# Mutating a minibinder against a bacterial deaminase

Our target was a bacterial deaminase, or possibly one domain of it: MQCSVFIATSVDGFIAKADGEIDWLSLAHLEGEDYGYQVFADSTDVLVMGRNSFEKVMSFPQWPYGDKPVVVVSRGLRELPADAPPSVELSREQPQALAAGLQQRGFQRVYLDGGQLIQSFLAAGLIDDMVLTTLPITLGSGIPLFAAATLPDQVSHEQRWQLLSHQIYSNGVLQRCYKKA

We began with this 92-residue minibinder: MEKQLRKFLDRVLEQAKANGGEVKVADPGANGPHMEKTITIAKEGIELYEEFLEALKGPVSVEEALRIAAAVNPELAKLVLMFVETYRRSSR

Structure prediction before any mutation:
Amino acid sequence: MQCSVFIATSVDGFIAKADGEIDWLSLAHLEGEDYGYQVFADSTDVLVMGRNSFEKVMSFPQWPYGDKPVVVVSRGLRELPADAPPSVELSREQPQALAAGLQQRGFQRVYLDGGQLIQSFLAAGLIDDMVLTTLPITLGSGIPLFAAATLPDQVSHEQRWQLLSHQIYSNGVLQRCYKKA
Amino acid sequence: MEKQLRKFLDRVLEQAKANGGEVKVADPGANGPHMEKTITIAKEGIELYEEFLEALKGPVSVEEALRIAAAVNPELAKLVLMFVETYRRSSR
Repeated sequence: MQCSVFIATSVDGFIAKADGEIDWLSLAHLEGEDYGYQVFADSTDVLVMGRNSFEKVMSFPQWPYGDKPVVVVSRGLRELPADAPPSVELSREQPQALAAGLQQRGFQRVYLDGGQLIQSFLAAGLIDDMVLTTLPITLGSGIPLFAAATLPDQVSHEQRWQLLSHQIYSNGVLQRCYKKA
Repeated sequence: MEKQLRKFLDRVLEQAKANGGEVKVADPGANGPHMEKTITIAKEGIELYEEFLEALKGPVSVEEALRIAAAVNPELAKLVLMFVETYRRSSR
């Protein structure tokens, strides 16, 4: 089973400002361009997201994932809201237990969404591939994609990645596709 | 689909009324569906939109939704088409 990430960062590696604001992502707007998102999303058979990602997406007038199975990871959320799509389920499991359970259910490719969830799966060594879209901006501070503070004094934090492809866009955006080496 | 399309149109109207005409919708891209765009419906468009939905009183066909959109705001027509495309992917 593959765990896959599709996410945007600043040049200096942040996914959001410190308060969670993502207003700077408007720099990526190009008419008619989705940066390969729909192809990526269609290639995944289950979506795993954090509570904040779930609540953001629930706020839109339309649920964007159709009937795709979705697992919301939260220890604080006791139950799903009544208007949650029937394909959504709640989990309190840690990354390794969650991944093992999804594999046993026959899922082949997991879409991981949400900064904190992605960081926890990175720390567990469970991310197999990443599509990284870098916007031409430095934020200086904020929520990092790669949480260096997770393992400050332990053995190697390093993971090698093989570059599979890249694309440069007219607005200064760079997209890179990596797999675990 | 017609019931879900009505619910979608109702949610768009409620957000427009609550936020001075602004509606935030998913605009999938570099950060997946977390990328959003804002459409703005003018006050006159909101009033007309509300009148159309009151007149329909139930599920809304795609044809009815597009007629409302044409009268209210061209960006709303794009949202109706996006809704239909997303719904059909789910239904296969």

Let's start with the site. The binder's first helix lay against a target loop, with F8, R11, V12 and Q15 gathered around target P61. Its fourth helix touched target Q62, G66, D67 and Q38. Between its first two strands, a loop reached toward target Y35, Y37, Y65 and D113, while binder E36 formed a salt bridge with target K56.

Nobody measured binding here: all the structures and outcomes were computed. Each mutant was built on, and compared with, the best design so far, which I'll call the baseline.

## 1. P33A

P33A left predicted affinity about the same, so the baseline stood. Proline, in the binder's loop, had rested against target Y37, P64 and Y65. Alanine kept both tyrosines and traded P64 for target Y111, which it also reached with a backbone hydrogen bond. Binder A26 picked up the P64 contact. The gains and losses may simply have balanced.

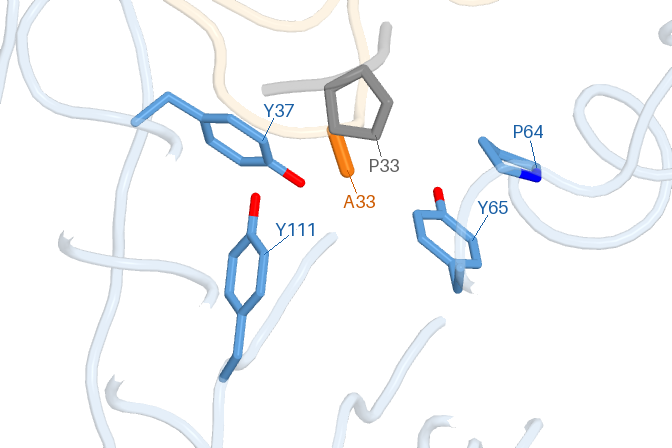
P33A near target Y37, P64, Y65 and Y111, with the old side chain gray, the new one orange and target residues blue. Here and below, any dashes link polar atoms that lie close in one sampled model; only those that persist from model to model count as bonds in the text.

## 2. K24V

With K24V, the binder was predicted to bind more weakly, and lysine stayed. This first-strand position only grazed target F60 and P61, whichever residue it held. Valine generally suits a strand, and the contacts offered no explanation for the loss.

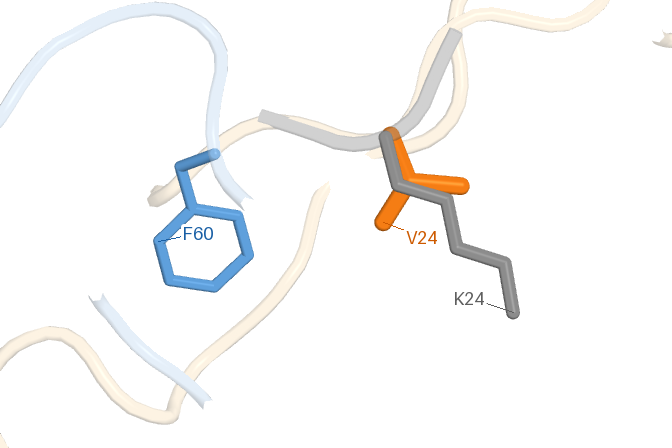
K24V beside target F60.

## 3. R11L, E36R and S90N

R11L, E36R and S90N together made predicted affinity far lower, and none was kept. The mutant could not be placed reliably on the target, so we can reason only from the old contacts. In the first helix, R11 had hydrogen-bonded to the backbone of target M58, F60 and P61, which a leucine side chain cannot do. E36R reversed the charge facing target K56, and S90N altered a fourth-helix residue that had touched target G66 and D67. Any of the three could have contributed.

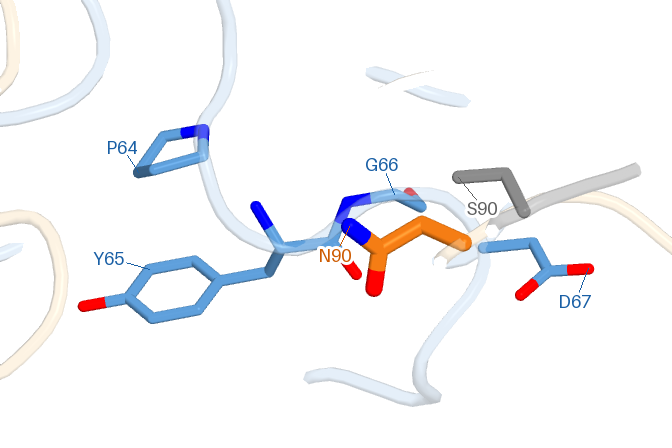
S90N, with the mutant laid onto the earlier design's pose, near target P64, Y65, G66 and D67.

## 4. F8Y, G29A and R89H

The combination of F8Y, G29A and R89H was expected to hurt binding and was dropped. In the first helix, tyrosine preserved phenylalanine's contacts with target P61 and Q62. In the fourth, histidine scarcely reached target Q38, where arginine had packed.

In the loop, A29 gained a backbone hydrogen bond with target D34, but binder A30 lost target Y35 and T133, and binder N31 lost its hydrogen bond to target A8. A disturbed loop is one plausible cause, though no mutation was isolated.

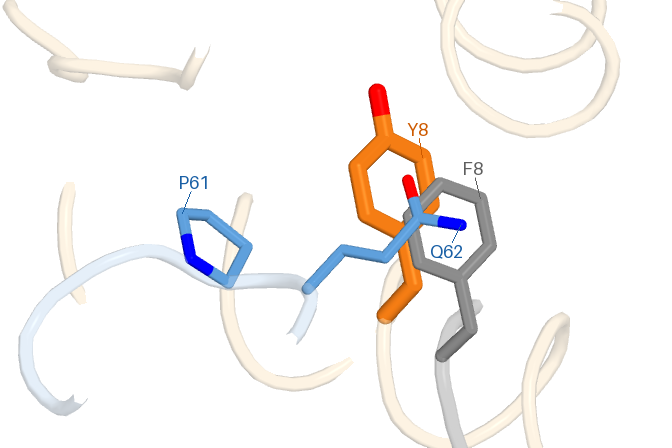
F8Y next to target P61 and Q62.

## 5. A26G

The A26G mutant was predicted to bind worse, so alanine remained. On the first strand, it had sat against target F60, which glycine hardly touched. Removing the methyl group probably cost a small hydrophobic contact, and glycine may also have loosened the strand.

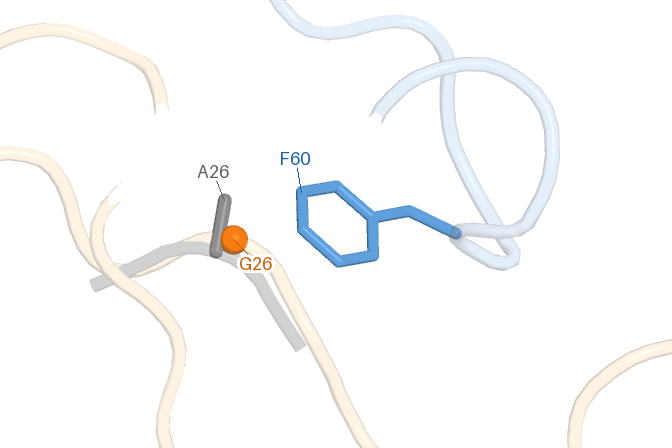
A26G alongside target F60.

## 6. R11Y

R11Y was expected to reduce affinity sharply, and the baseline was unchanged. No dependable bound arrangement emerged for this mutant. Arginine had lain against target P61 while hydrogen-bonding to the target backbone there. Its long, flexible side chain ends in a group well suited to backbone carbonyls, and a rigid tyrosine presumably could not take over that job.

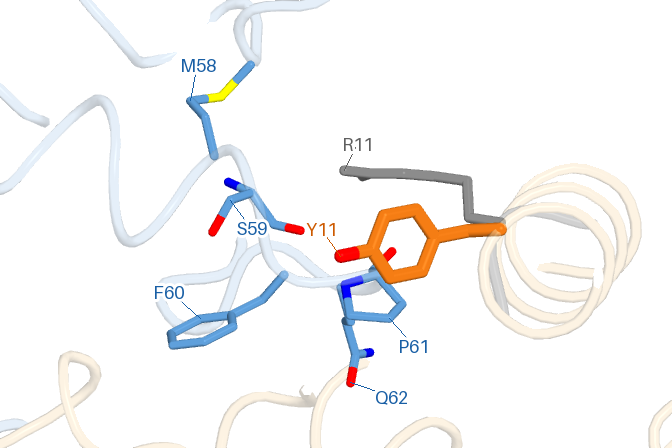
R11Y, with the mutant laid onto the earlier design's pose, near target M58 through Q62.

## 7. L56I

With L56I, the design was predicted to bind more tightly and became the baseline. Neither residue at this binder loop position made lasting contact with the target. Elsewhere, binder S90 shifted from target G66 to Y65. The differently branched side chain may have adjusted the binder's own packing, but the contacts did not establish a cause.

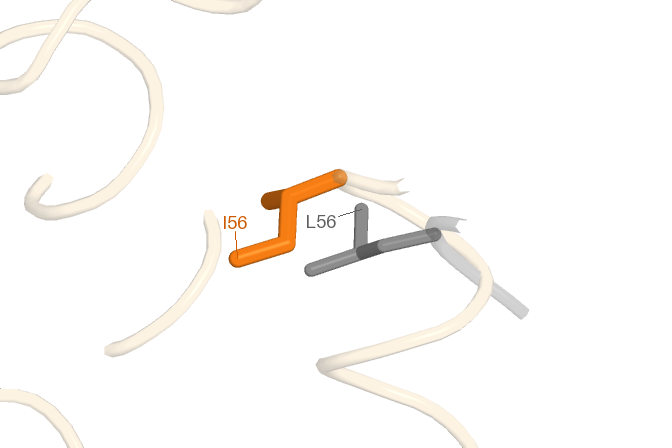
L56I, with no target residue close enough to be drawn.

## 8. D27I, L79I and M82Q

The combination of D27I, L79I and M82Q was expected to enhance affinity, and all three were carried forward. Their own contacts were slight. On the first strand, I27 brushed target H29, as aspartate had. In the fourth helix, I79 came just within reach of target Q62, while position 82 lost its glancing contact there.

More happened around them. Binder A26 gained a backbone hydrogen bond to target Q62, M35 met target H29, and E36 met target I22. Meanwhile, binder V25 stopped packing against target P61, and H34 against target S53 and D113. This suggests that the binder settled a little differently, with no single mutation earning the credit.

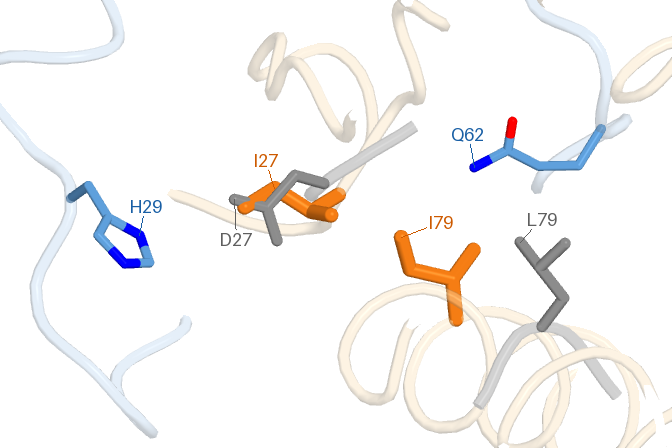
D27I and L79I with target H29 and Q62.

## 9. E36Y

Predicted affinity was lower with E36Y, so glutamate stayed. From the second strand, it had touched target I22 and F60 and paired with target K56. Tyrosine retained only F60, although binder H34 regained target S53. An aromatic ring was apparently a poor exchange for a negative charge opposite that lysine.

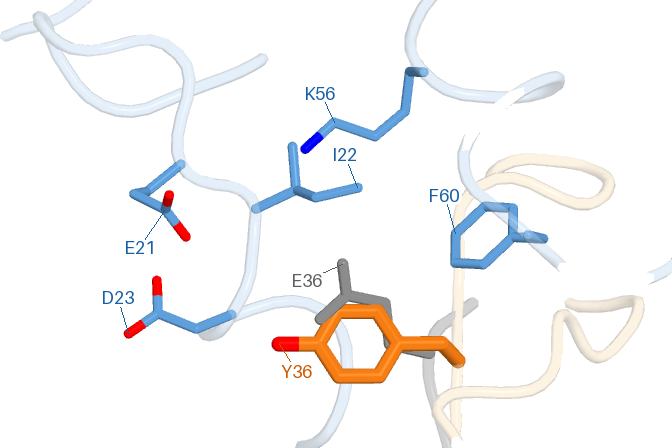
E36Y among target E21, I22, D23, K56 and F60.

## 10. I27D, P33A and I79L

The mutant carrying I27D, P33A and I79L was predicted to bind more weakly and was set aside. In the loop, A33 kept target P64 and Y65 but lost Y37. With positions 27 and 79 back to their starting residues, the recently gained contacts with target Q62, H29 and I22 disappeared. Binder R11, Q15 and V25 regained contacts with target P61, evidently without making up the difference.

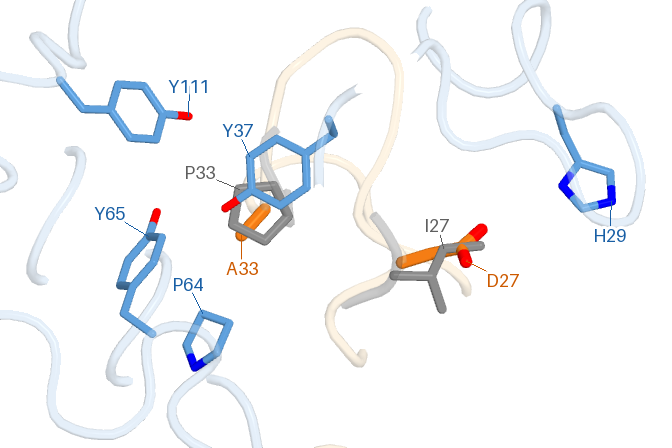
P33A and I27D with target H29, Y37, P64, Y65 and Y111.

## 11. P33A

P33A alone, on the current baseline, was expected to help binding, and it was kept. Alanine touched target Y37, P64 and Y65 just as proline had, so the contacts did not explain the gain. Perhaps releasing proline's backbone constraint let the loop sit more comfortably.

Notice that the same mutation had been neutral in the starting design, so its value seemed to depend on the surrounding sequence. This result also pointed to I27D, I79L or both as the source of the previous mutant's loss.

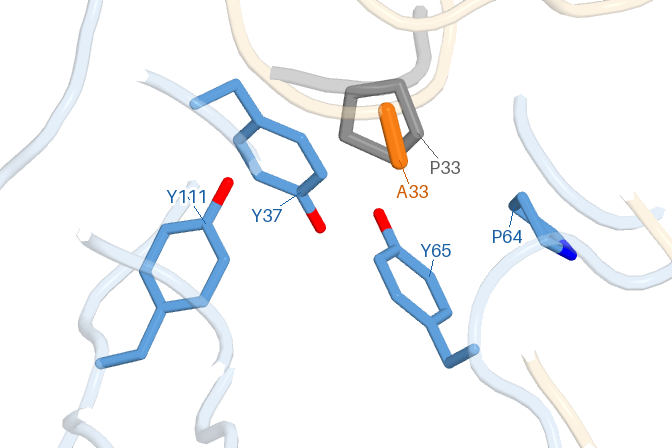
P33A beside target Y37, P64, Y65 and Y111.

## 12. H34K

The H34K mutant was predicted to bind about as well as the baseline and was not adopted. In the binder's loop, histidine had packed against target V57 and F60 and hydrogen-bonded to target Y65. Lysine kept V57 and instead made a hydrogen bond to target S53 and a salt bridge with target D113. Binder N31 and M35 also gained contacts with target A8 and A28, respectively. One set of interactions apparently replaced another of similar worth.

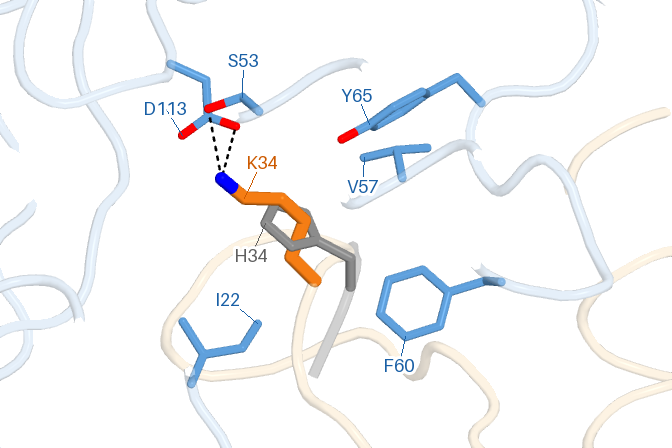
H34K among target I22, S53, V57, F60, Y65 and D113.

## 13. Q4M

Q4M made little difference to predicted affinity, and glutamine stayed. At this first-helix position it had no steady partner on the target. Methionine reached target P85, while binder S90 lost contact with target G66. An extra hydrophobic contact at the edge of the site was apparently not enough to matter.

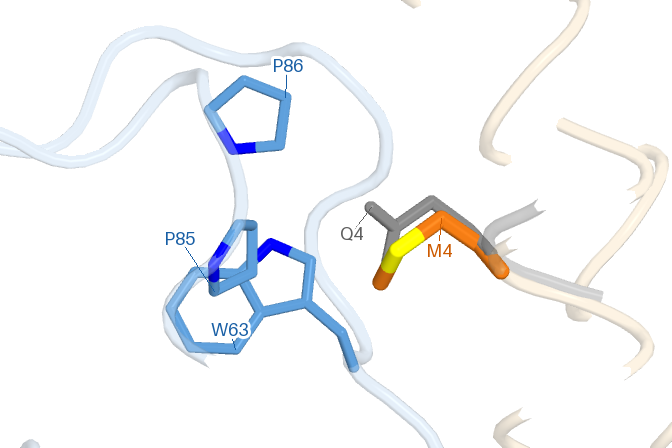
Q4M near target W63, P85 and P86.

## 14. Y87E

With Y87E, the binder was predicted to bind far more weakly, so tyrosine was retained. From the fourth helix, it had lain against target G66 and D67. Glutamate only skimmed G66, and binder E36 lost target I22. The likely costs were losing a broad aromatic surface and bringing a negative charge near the target's acidic D67.

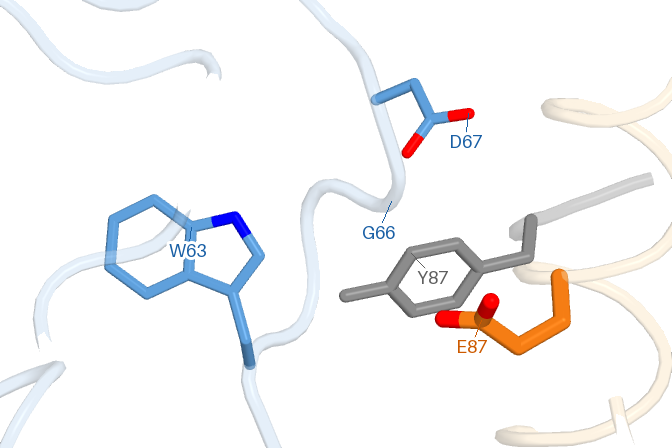
Y87E next to target W63, G66 and D67.

## 15. F83V

F83V was expected to reduce affinity and was not kept. Both side chains met target Q62 from the fourth helix, so no lost partner accounted for the result. The smaller valine may have covered Q62 less fully or supported the helix less well.

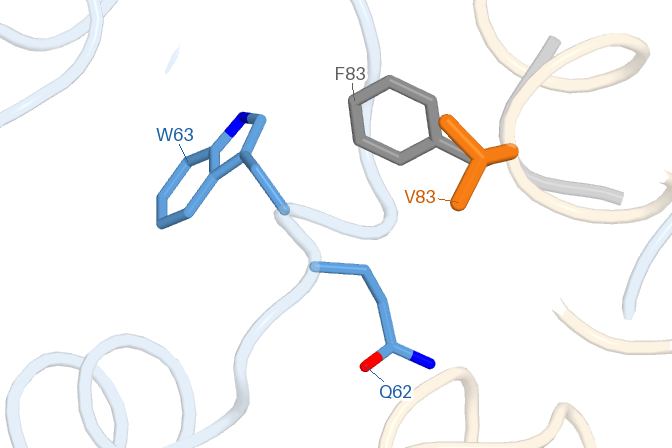
F83V alongside target Q62 and W63.

## 16. G29W

Predicted affinity was much lower with G29W, and glycine remained. It had only lightly touched target F6, D34, Y35 and Y37, whereas tryptophan pressed against target A8, L25, A28, D34 and Y35. Binder N31 and G32 even gained hydrogen bonds to the target.

However, binder A30 lost target Y35 and T133, and A33 lost target Y37. The bulky ring probably pushed the loop out of a better position, a reminder that added contacts need not mean a better fit.

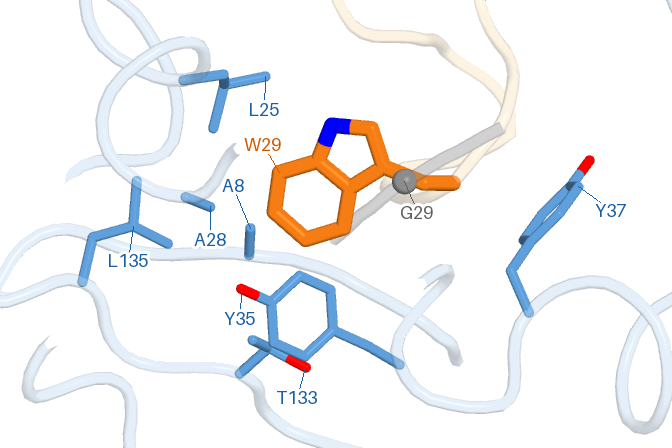
G29W among target A8, L25, A28, Y35, Y37, T133 and L135.

## 17. S91Y

The S91Y mutant was predicted to bind worse, leaving the baseline in place. Near the binder's C terminus, serine and tyrosine alike made only marginal contact with target D67. The neighbouring binder residue S90 lost target G66, so the ring may have unsettled the end of the helix without finding a partner itself.

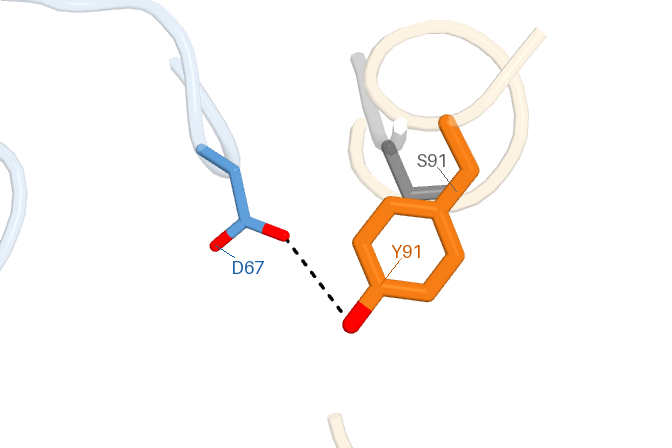
S91Y beside target D67.

## 18. A26P

A26P was expected to hurt binding severely and was rejected. Proline still touched target F60 and Q62, but alanine's backbone hydrogen bond to Q62 was gone. Proline has no backbone NH and fits poorly in strands, either of which could explain the loss. The changes also spread: binder A33 lost target Y37, and H34 lost target V57 and F60, while V23 and N31 gained target P61 and A8, respectively.

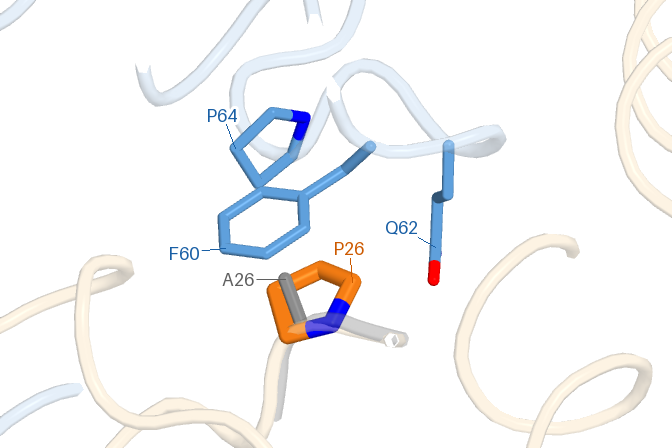
A26P with target F60, Q62 and P64.

## The final design and what this target wants

The best design overall was mutant 11: MEKQLRKFLDRVLEQAKANGGEVKVAIPGANGAHMEKTITIAKEGIELYEEFLEAIKGPVSVEEALRIAAAVNPELAKIVLQFVETYRRSSR

It carried D27I, P33A, L56I, L79I and M82Q, and was predicted to bind far more tightly than the starting design, with a confidently modelled interface.

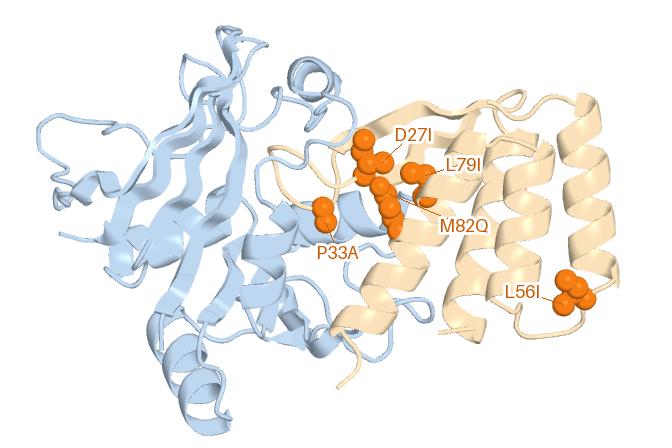
The whole final complex, with the target pale blue, the binder pale orange and side chains that differ from the start as orange spheres.

So what should we take away? The predictions favored a grip along the target loop from F60 to D67. Binder F8, R11 and V12 surrounded target P61, and both mutants lacking R11 fared very badly. In the final model, that arginine formed a salt bridge with target D83. The fourth helix did best with aromatic residues, F83 against target Q62 and Y87 against target G66 and D67.

On the binder's strands, the predictions favored alanine at 26, offering a methyl group to target F60 and a backbone hydrogen bond to target Q62, and glutamate at 36, opposite target K56. In its loop, they favored glycine at 29 and, in the later sequence, alanine at 33, while position 34 accepted histidine or lysine. Isoleucine at 56, and at 27, 79 or both, seemed to help indirectly.

The predictions argued against valine at binder position 24, glycine or proline at 26, bulky rings at 29 or 91, a smaller side chain at 83, an acid at 87, and giving up the charged side chains at 11 and 36.